Scientist: What stands out on this face of the target is a tryptophan, a broad aromatic side chain on a helix. The target is hemerythrin from the worm Chaetopterus variopedatus, and the binder is a nanobody. Here are the two starting sequences, each numbered straight along its chain rather than by an antibody scheme.

Target, hemerythrin: MSMTPVNNTYGVPEPFIWNDSFAVFYENLDNEHKQLFQAVFALANENSEGSIKNLLDVTVNHFNDEEGMMVKNNYASYKDHKKMHDNFVAVLKSLKTSDVNEKILNWAKDWLVEHIKTTDFKYKGLLG

Binder, starting nanobody: QVQLQESGGGLVQAGGSLRLSCAASGSTSGISDYGWYRQAPGKQREFVAISFRGGGLSAGSVKGRFTISRDNAKNTVYLQMNSLEPEDTAVYYCNVDRRGELYWGQGTQVTVSA

Structure prediction before any mutation:
Amino acid sequence: MSMTPVNNTYGVPEPFIWNDSFAVFYENLDNEHKQLFQAVFALANENSEGSIKNLLDVTVNHFNDEEGMMVKNNYASYKDHKKMHDNFVAVLKSLKTSDVNEKILNWAKDWLVEHIKTTDFKYKGLLG
Amino acid sequence: QVQLQESGGGLVQAGGSLRLSCAASGSTSGISDYGWYRQAPGKQREFVAISFRGGGLSAGSVKGRFTISRDNAKNTVYLQMNSLEPEDTAVYYCNVDRRGELYWGQGTQVTVSA
Repeated sequence: MSMTPVNNTYGVPEPFIWNDSFAVFYENLDNEHKQLFQAVFALANENSEGSIKNLLDVTVNHFNDEEGMMVKNNYASYKDHKKMHDNFVAVLKSLKTSDVNEKILNWAKDWLVEHIKTTDFKYKGLLG
Repeated sequence: QVQLQESGGGLVQAGGSLRLSCAASGSTSGISDYGWYRQAPGKQREFVAISFRGGGLSAGSVKGRFTISRDNAKNTVYLQMNSLEPEDTAVYYCNVDRRGELYWGQGTQVTVSA
């Protein structure tokens, strides 16, 4: 009973660590996804302003890189994809250490897993 | 497909209160998050609040004045807006995240007079 799916189709790995089932097959993006998993894992183990800032920075960097590849390759769903990124970033920017608990952490994990496996997987083979 | 209907906007004097509602209909199973955003004239749309399973978060600019809540039985999210200021004047939009897709309402106008 250590795992209960929380708001997504694929289940959340425990511990929260990237594995090959998340691969999108662009080395830079897969490495950035690994960094995202690591940043969430770190925040889960130490709730600090530094951990929140690191998660935000890694997220923004990854989304900028991913969106840049979409623009360069004229990815048809770029605008809808970016709206999802902007929504997630807006929530992270509002986060303070007093807001961090198991429920917000599970939300972030669920979002990342669902986003990668449903939304990001759609661009496989289409970003050059 | 999810349809969203906002209500509860209007004209209110500074210091007053409003309660916005947003009812979701259609394929509502699988909704994970409800959110509120606002857009003032000439400004970019900004985050106001999110309700996720078991919790929520309000933006720093409205923290302590605005409270998000949801009624899962009615597929409805609320935004309780207290101590309104003229700077809160905007069109308020709800959205839902359903299985990784975002759906947006048409918005409801809130106008706060001095």

Colleague: That tryptophan is the target's Trp107. In the starting model, the binder's Asp33 hydrogen-bonds to it, while Ile50 and Phe52 pack against it. Nearby, the binder's Phe47 covers the target's Ala90, Val91 and Ser94, and its Lys63 forms a salt bridge with the target's Asp99. Whether a change is said to help, hurt or do nothing, that is a computed estimate, and so are the structures.

Scientist: Consider Asn95Ser in the binder's CDR3. Asn95 hydrogen-bonds to the target's Asn87. Does the mutation raise, lower or preserve binding?

Colleague: It lowers it, by prediction, so the working design stays as it is. Ser95 has no steady contact with the target, and the binder's Tyr37 also loses its hydrogen bond to Asn87. Arg45 and Trp104 pick up contacts with Asn87, but they don't make up the difference. Serine is shorter than asparagine, which probably costs it the reach.

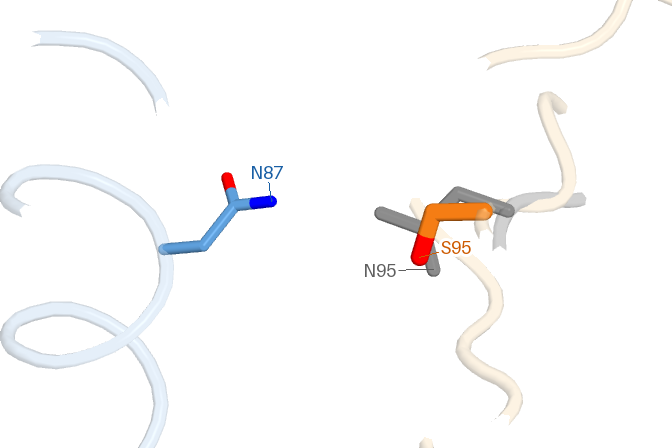
Close-up of Asn95Ser, with the old side chain gray, the new one orange and the target's Asn87 blue. Dashes in these pictures mark polar contacts in a single prediction; the description keeps to bonds found in a majority of the models.

Scientist: If the binder carried Leu57Met, Asp97Val and Leu102Glu together, would binding get stronger? Leu57, in CDR2, packs on the target's Ser94 and Asp99. In CDR3, Asp97 just grazes Trp111, and Leu102 packs on Lys83, Met84 and Asn87.

Colleague: No, it is predicted to weaken badly, and none of the three is kept. The model finds no trustworthy placement for this variant, so there are no new contacts to read. With three mutations at once, the blame can't be assigned.

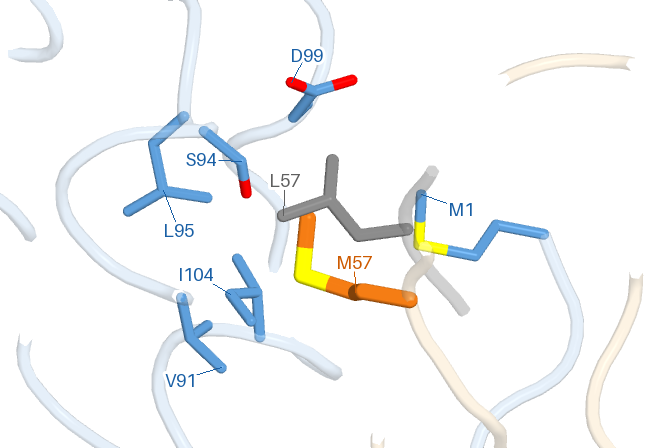
Close-up of Leu57Met, with the target's Met1, Val91, Ser94, Leu95, Asp99 and Ile104 drawn.

Scientist: Could you give me your verdict on Thr28Val, Ser58Tyr and Gly100Ser as a set: a help, a hindrance or neither? Thr28 in CDR1 and Ser58 in CDR2 have no steady contact, and Gly100 in CDR3 lies at the edge of the target's Met84, Glu114 and Thr119.

Colleague: A hindrance, and a large one as modelled. The working design is unchanged. Again the predicted complex is too uncertain to interpret, and the set doesn't show which mutation does the damage.

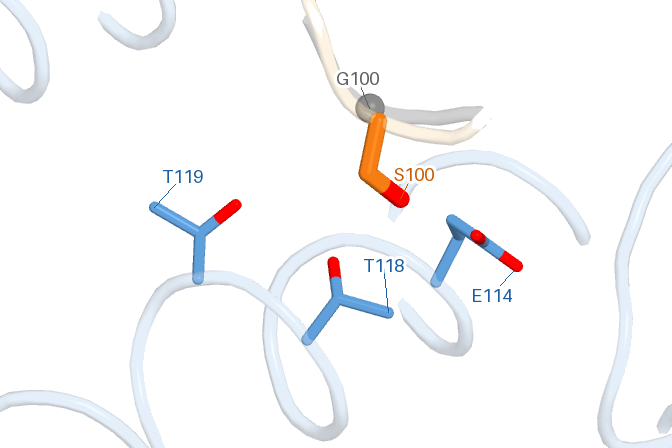
Close-up of Gly100Ser, laid onto the earlier design's pose, with the target's Glu114, Thr118 and Thr119 drawn.

Scientist: Consider Arg53Gln with Leu57His, both in CDR2. Arg53 packs on the target's Asn7, and Leu57 on Ser94 and Asp99. Is binding raised, lowered or preserved?

Colleague: Raised, according to the prediction, and both mutations go into the working design. Gln53 makes no steady contact. His57 hydrogen-bonds to Ser94 and packs on Ser94, Leu95, Asp99 and Ile104, and the binder's Tyr37 now packs on Ala90. A polar ring plausibly suits this mixed patch better than leucine does, though the pair alone doesn't separate the two effects.

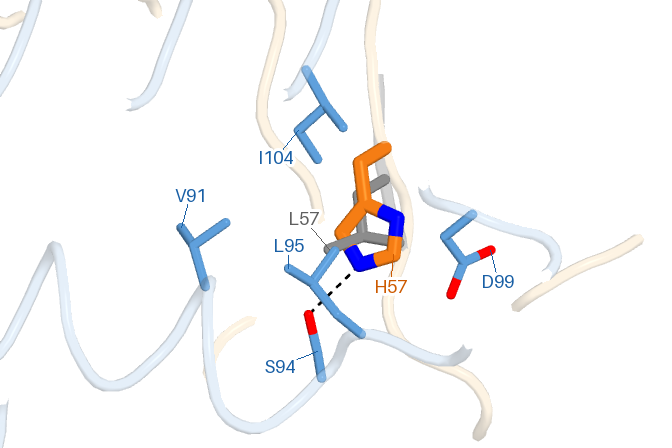
Close-up of Leu57His, with the target's Val91, Ser94, Leu95, Asp99 and Ile104 drawn.

Scientist: If the binder carried Gly100Ser by itself, would its binding get stronger? Gly100 hydrogen-bonds to the target's Thr119 through its backbone.

Colleague: Yes, it is expected to get stronger, and Ser100 is carried forward. The backbone bond stays, the new side chain adds its own hydrogen bond to Thr119, and Ser100 packs on Glu114 and Thr118. A small hydroxyl likely suits this polar spot. That also shifts suspicion for the earlier set of three towards Thr28Val, Ser58Tyr or both, although the background has changed since.

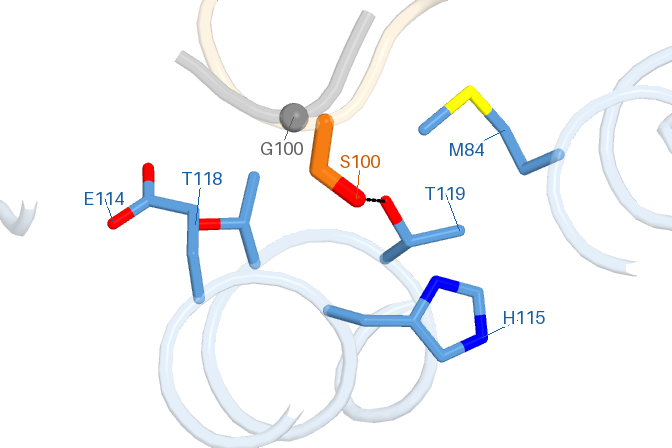
Close-up of Gly100Ser, with the target's Met84, Glu114, His115, Thr118 and Thr119 drawn.

Scientist: What is your verdict on Leu102Pro in CDR3: help, hindrance or neither? Leu102 packs on the target's Lys83, Met84 and Asn87.

Colleague: A serious hindrance in the predictions, so Leu102 stays. Pro102 keeps only Met84. Elsewhere, Tyr37 loses its packing on Ala90, and Ser100 loses its packing on Thr118. Proline is smaller and more rigid than leucine, which may explain the poorer cover.

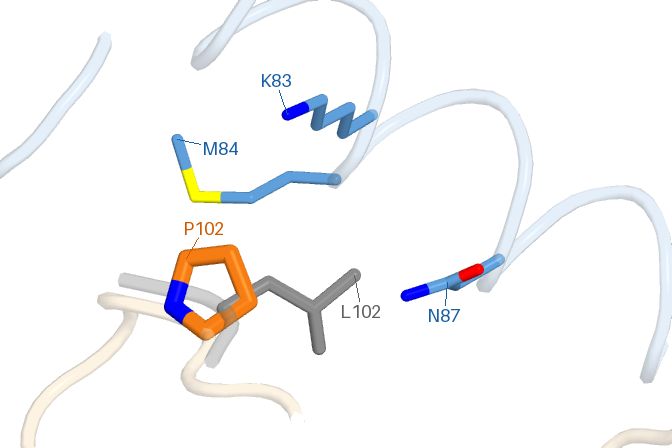
Close-up of Leu102Pro, with the target's Lys83, Met84 and Asn87 drawn.

Scientist: Consider Gly56Ser in CDR2 with Asp97Leu and Glu101Asp in CDR3. Gly56 has no steady contact, Asp97 brushes Met84 and Trp111, and Glu101 brushes Met84 and Lys122. Which way does binding go?

Colleague: Up, by prediction, and all three join the working design. Leu97 now packs on Met84, a sensible match of two nonpolar side chains. Ser56 still touches nothing steadily, and Asp101 only skims Met84. Some contacts made by His57 and Ser100 disappear, so the contacts don't fully explain the gain, and no single mutation can claim it.

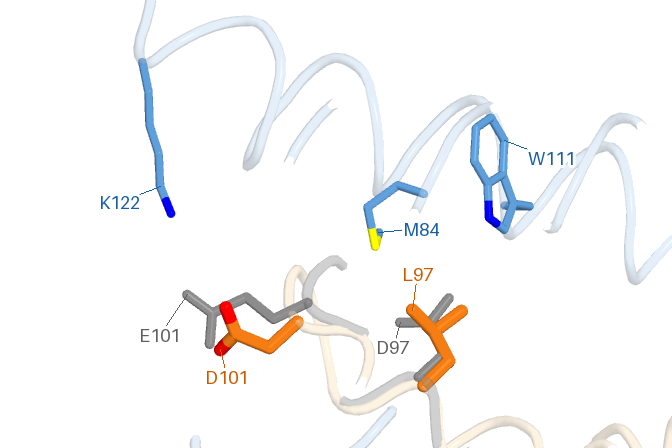
Close-up of Asp97Leu and Glu101Asp, with the target's Met84, Trp111 and Lys122 drawn.

Scientist: If the binder carried Ser32Val, Phe52Tyr and Leu102Ile, would its predicted binding get stronger? Ser32, in CDR1, lightly meets Asn7. Phe52, in CDR2, packs on Lys103, Ile104 and Trp107, and Leu102 now packs on Lys83 and Asn87.

Colleague: No, the modelled binding is far weaker, and the working design stands. Yet the contacts look respectable: Val32 packs on Asn7, Tyr52 keeps all three of its partners, and Ile102 packs on Met84 and Asn87 but gives up Lys83. They don't account for so large a drop, and the set doesn't say which mutation matters.

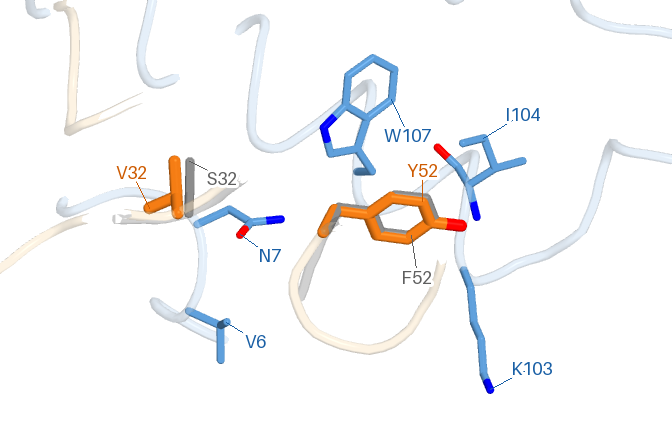
Close-up of Phe52Tyr and Ser32Val, with the target's Val6, Asn7, Lys103, Ile104 and Trp107 drawn.

Scientist: Your verdict on Gln53Arg, which restores the original CDR2 residue? Gln53 has no steady contact.

Colleague: Neither help nor hindrance, as predicted, so Gln53 remains. Arg53 packs on the target's Pro5 and Asn7 and hydrogen-bonds to Asn7, but these extra contacts seem to buy little. It hints that Leu57His did most of the work in the earlier pair.

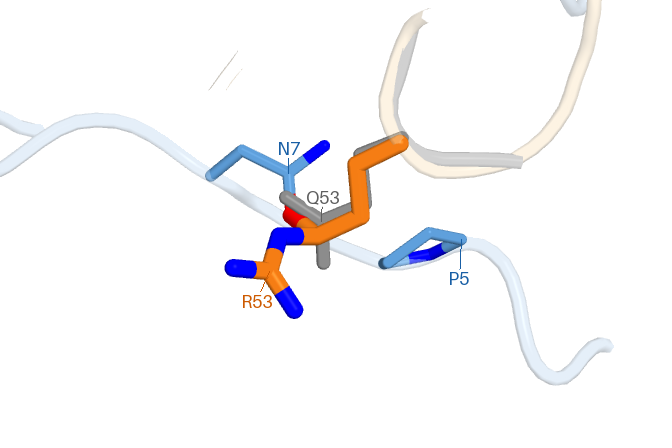
Close-up of Gln53Arg, with the target's Pro5 and Asn7 drawn.

Scientist: Consider Ile31Val in CDR1 with Phe52Met in CDR2. Ile31 has no steady contact, while Phe52 packs on Lys103, Ile104 and Trp107. Does binding rise, fall or hold?

Colleague: It falls steeply in the predictions, and neither mutation is kept. Met52 holds Ile104 and Trp107 but loses Lys103, and Val31 only skims Val6. Tyr37 trades Ala90 for Asn87, and Leu102 gains Met84. Losing the aromatic ring at 52 is a plausible cause, though the two mutations came together.

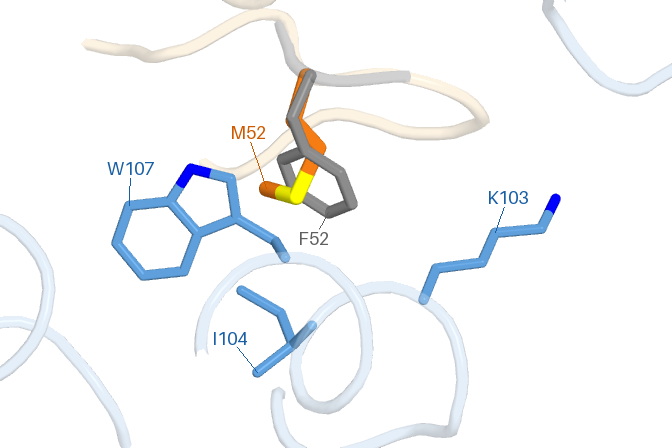
Close-up of Phe52Met, with the target's Lys103, Ile104 and Trp107 drawn.

Scientist: If the binder carried Ser29Ala in CDR1, would binding improve? Ser29 has no steady contact.

Colleague: No, it is predicted to stay about the same, and Ser29 is retained. Ala29 makes no steady contact either, which fits the flat result.

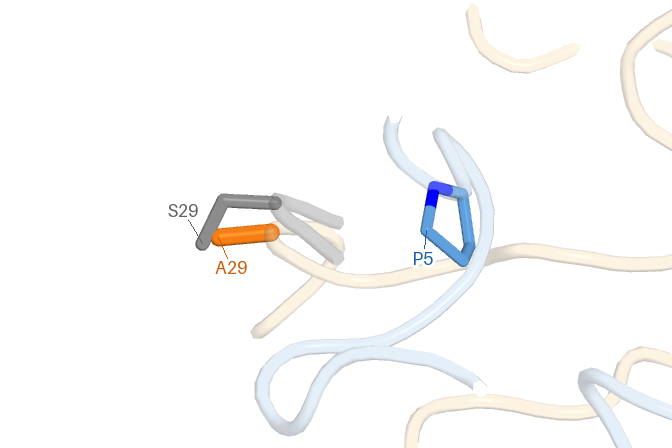
Close-up of Ser29Ala, with the target's Pro5 drawn.

Scientist: And Ile50Val in CDR2: a help, a hindrance or neither? Ile50 packs on Val91 and Trp107.

Colleague: A hindrance, by the model's estimate, so Ile50 stays. Val50 still packs on Val91 but loses Trp107, and Leu102's new contact with Met84 doesn't compensate. Valine is smaller, and probably fills the space less well.

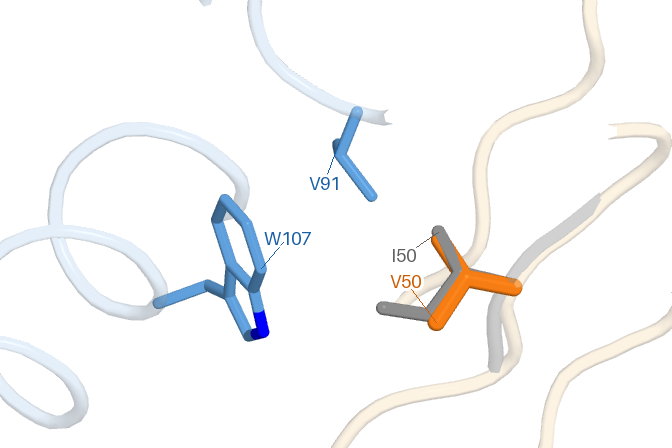
Close-up of Ile50Val, with the target's Val91 and Trp107 drawn.

Scientist: Consider Asn95Pro, at the CDR3 position that hydrogen-bonds to Asn87. Higher, lower or unchanged?

Colleague: Much lower, as computed, and Asn95 is kept. The model can't place this variant reliably. Proline's side chain cannot hydrogen-bond, which likely matters here, as serine also fell short.

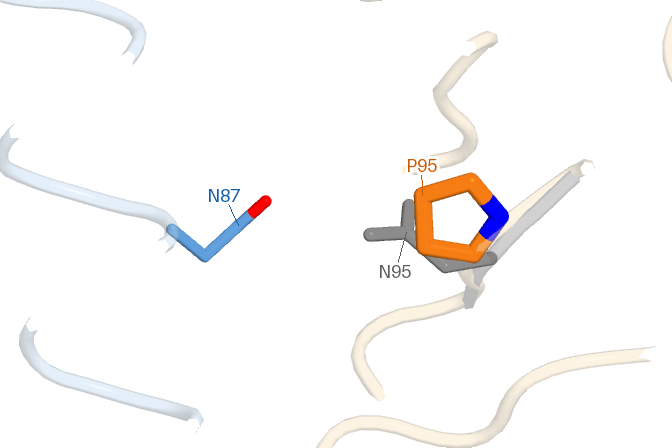
Close-up of Asn95Pro, laid onto the earlier design's pose, with the target's Asn87 drawn.

Scientist: If the binder carried Phe52Tyr alone, would binding strengthen? Phe52 still packs on Lys103, Ile104 and Trp107.

Colleague: No, a large weakening is predicted, and Phe52 stays. No dependable pose emerges. The only chemical change is an added hydroxyl, so this spot probably disfavors the extra polar group. In the predictions, the mutation alone is enough to account for a heavy loss in the earlier set that contained it.

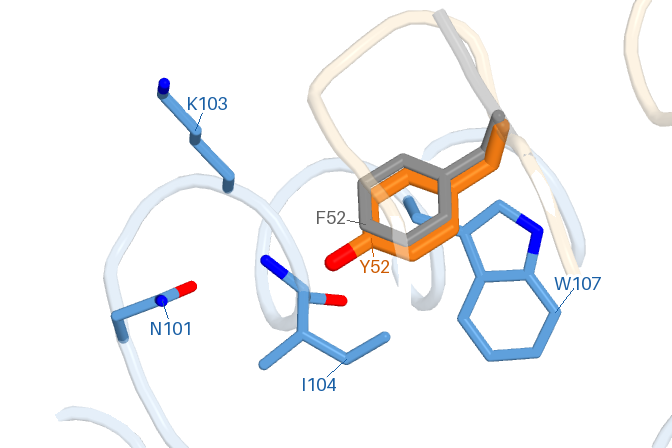
Close-up of Phe52Tyr, laid onto the earlier design's pose, with the target's Asn101, Lys103, Ile104 and Trp107 drawn.

Scientist: What about Gly30Gln in CDR1 with Asp101Tyr in CDR3: help, hindrance or neither? Gly30 grazes Val6, and Asp101 grazes Met84.

Colleague: A strong hindrance, by prediction, and the working design is unchanged. The modelled interface is unreliable, so the contacts can't say why, or which mutation is responsible.

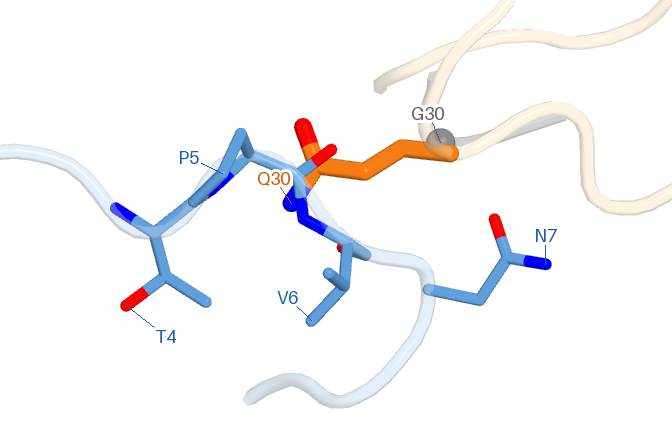
Close-up of Gly30Gln, laid onto the earlier design's pose, with the target's Thr4, Pro5, Val6 and Asn7 drawn.

Scientist: So which design ends up on top?

Colleague: The one completed by Gly56Ser, Asp97Leu and Glu101Asp, on top of Arg53Gln, Leu57His and Gly100Ser. It is predicted to bind far better than the starting nanobody, and its modelled interface is confident.

Final binder: QVQLQESGGGLVQAGGSLRLSCAASGSTSGISDYGWYRQAPGKQREFVAISFQGGSHSAGSVKGRFTISRDNAKNTVYLQMNSLEPEDTAVYYCNVLRRSDLYWGQGTQVTVSA

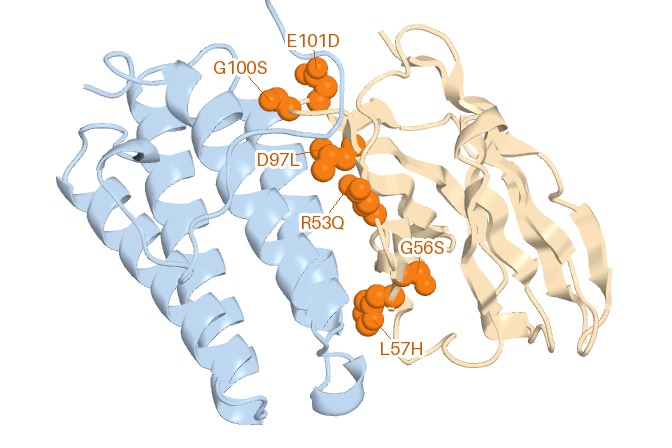
The whole final complex, target pale blue and binder pale orange, with the side chains that differ from the start as orange spheres.

Scientist: What does this target want from a binder, then?

Colleague: The predictions favor a nonpolar core around Trp107: phenylalanine at 52, where tyrosine fails alone and methionine fails in a pair, and isoleucine at 50, where valine is too little. Position 95 wants asparagine to bond with the target's Asn87; serine and proline both lose out. Position 102 favors leucine. Proline there is clearly worse, while glutamate and isoleucine appear only in losing sets, so their own effects are unclear.

Scientist: And around that core?

Colleague: Histidine at 57 looks favorable beside Ser94 and Asp99, and serine at 100 suits Thr118 and Thr119. Leucine at 97 is promising against Met84, but it arrived with two other mutations. Asp33 to Trp107, Lys63 to Asp99 and Arg99 to Glu114 are polar links in the final model that no variant tests, so keeping them is only prudent. Positions 29 and 53 seem tolerant of the changes tried. What the predictions advise against is trimming or adding polarity to the core, and giving up the bond to Asn87.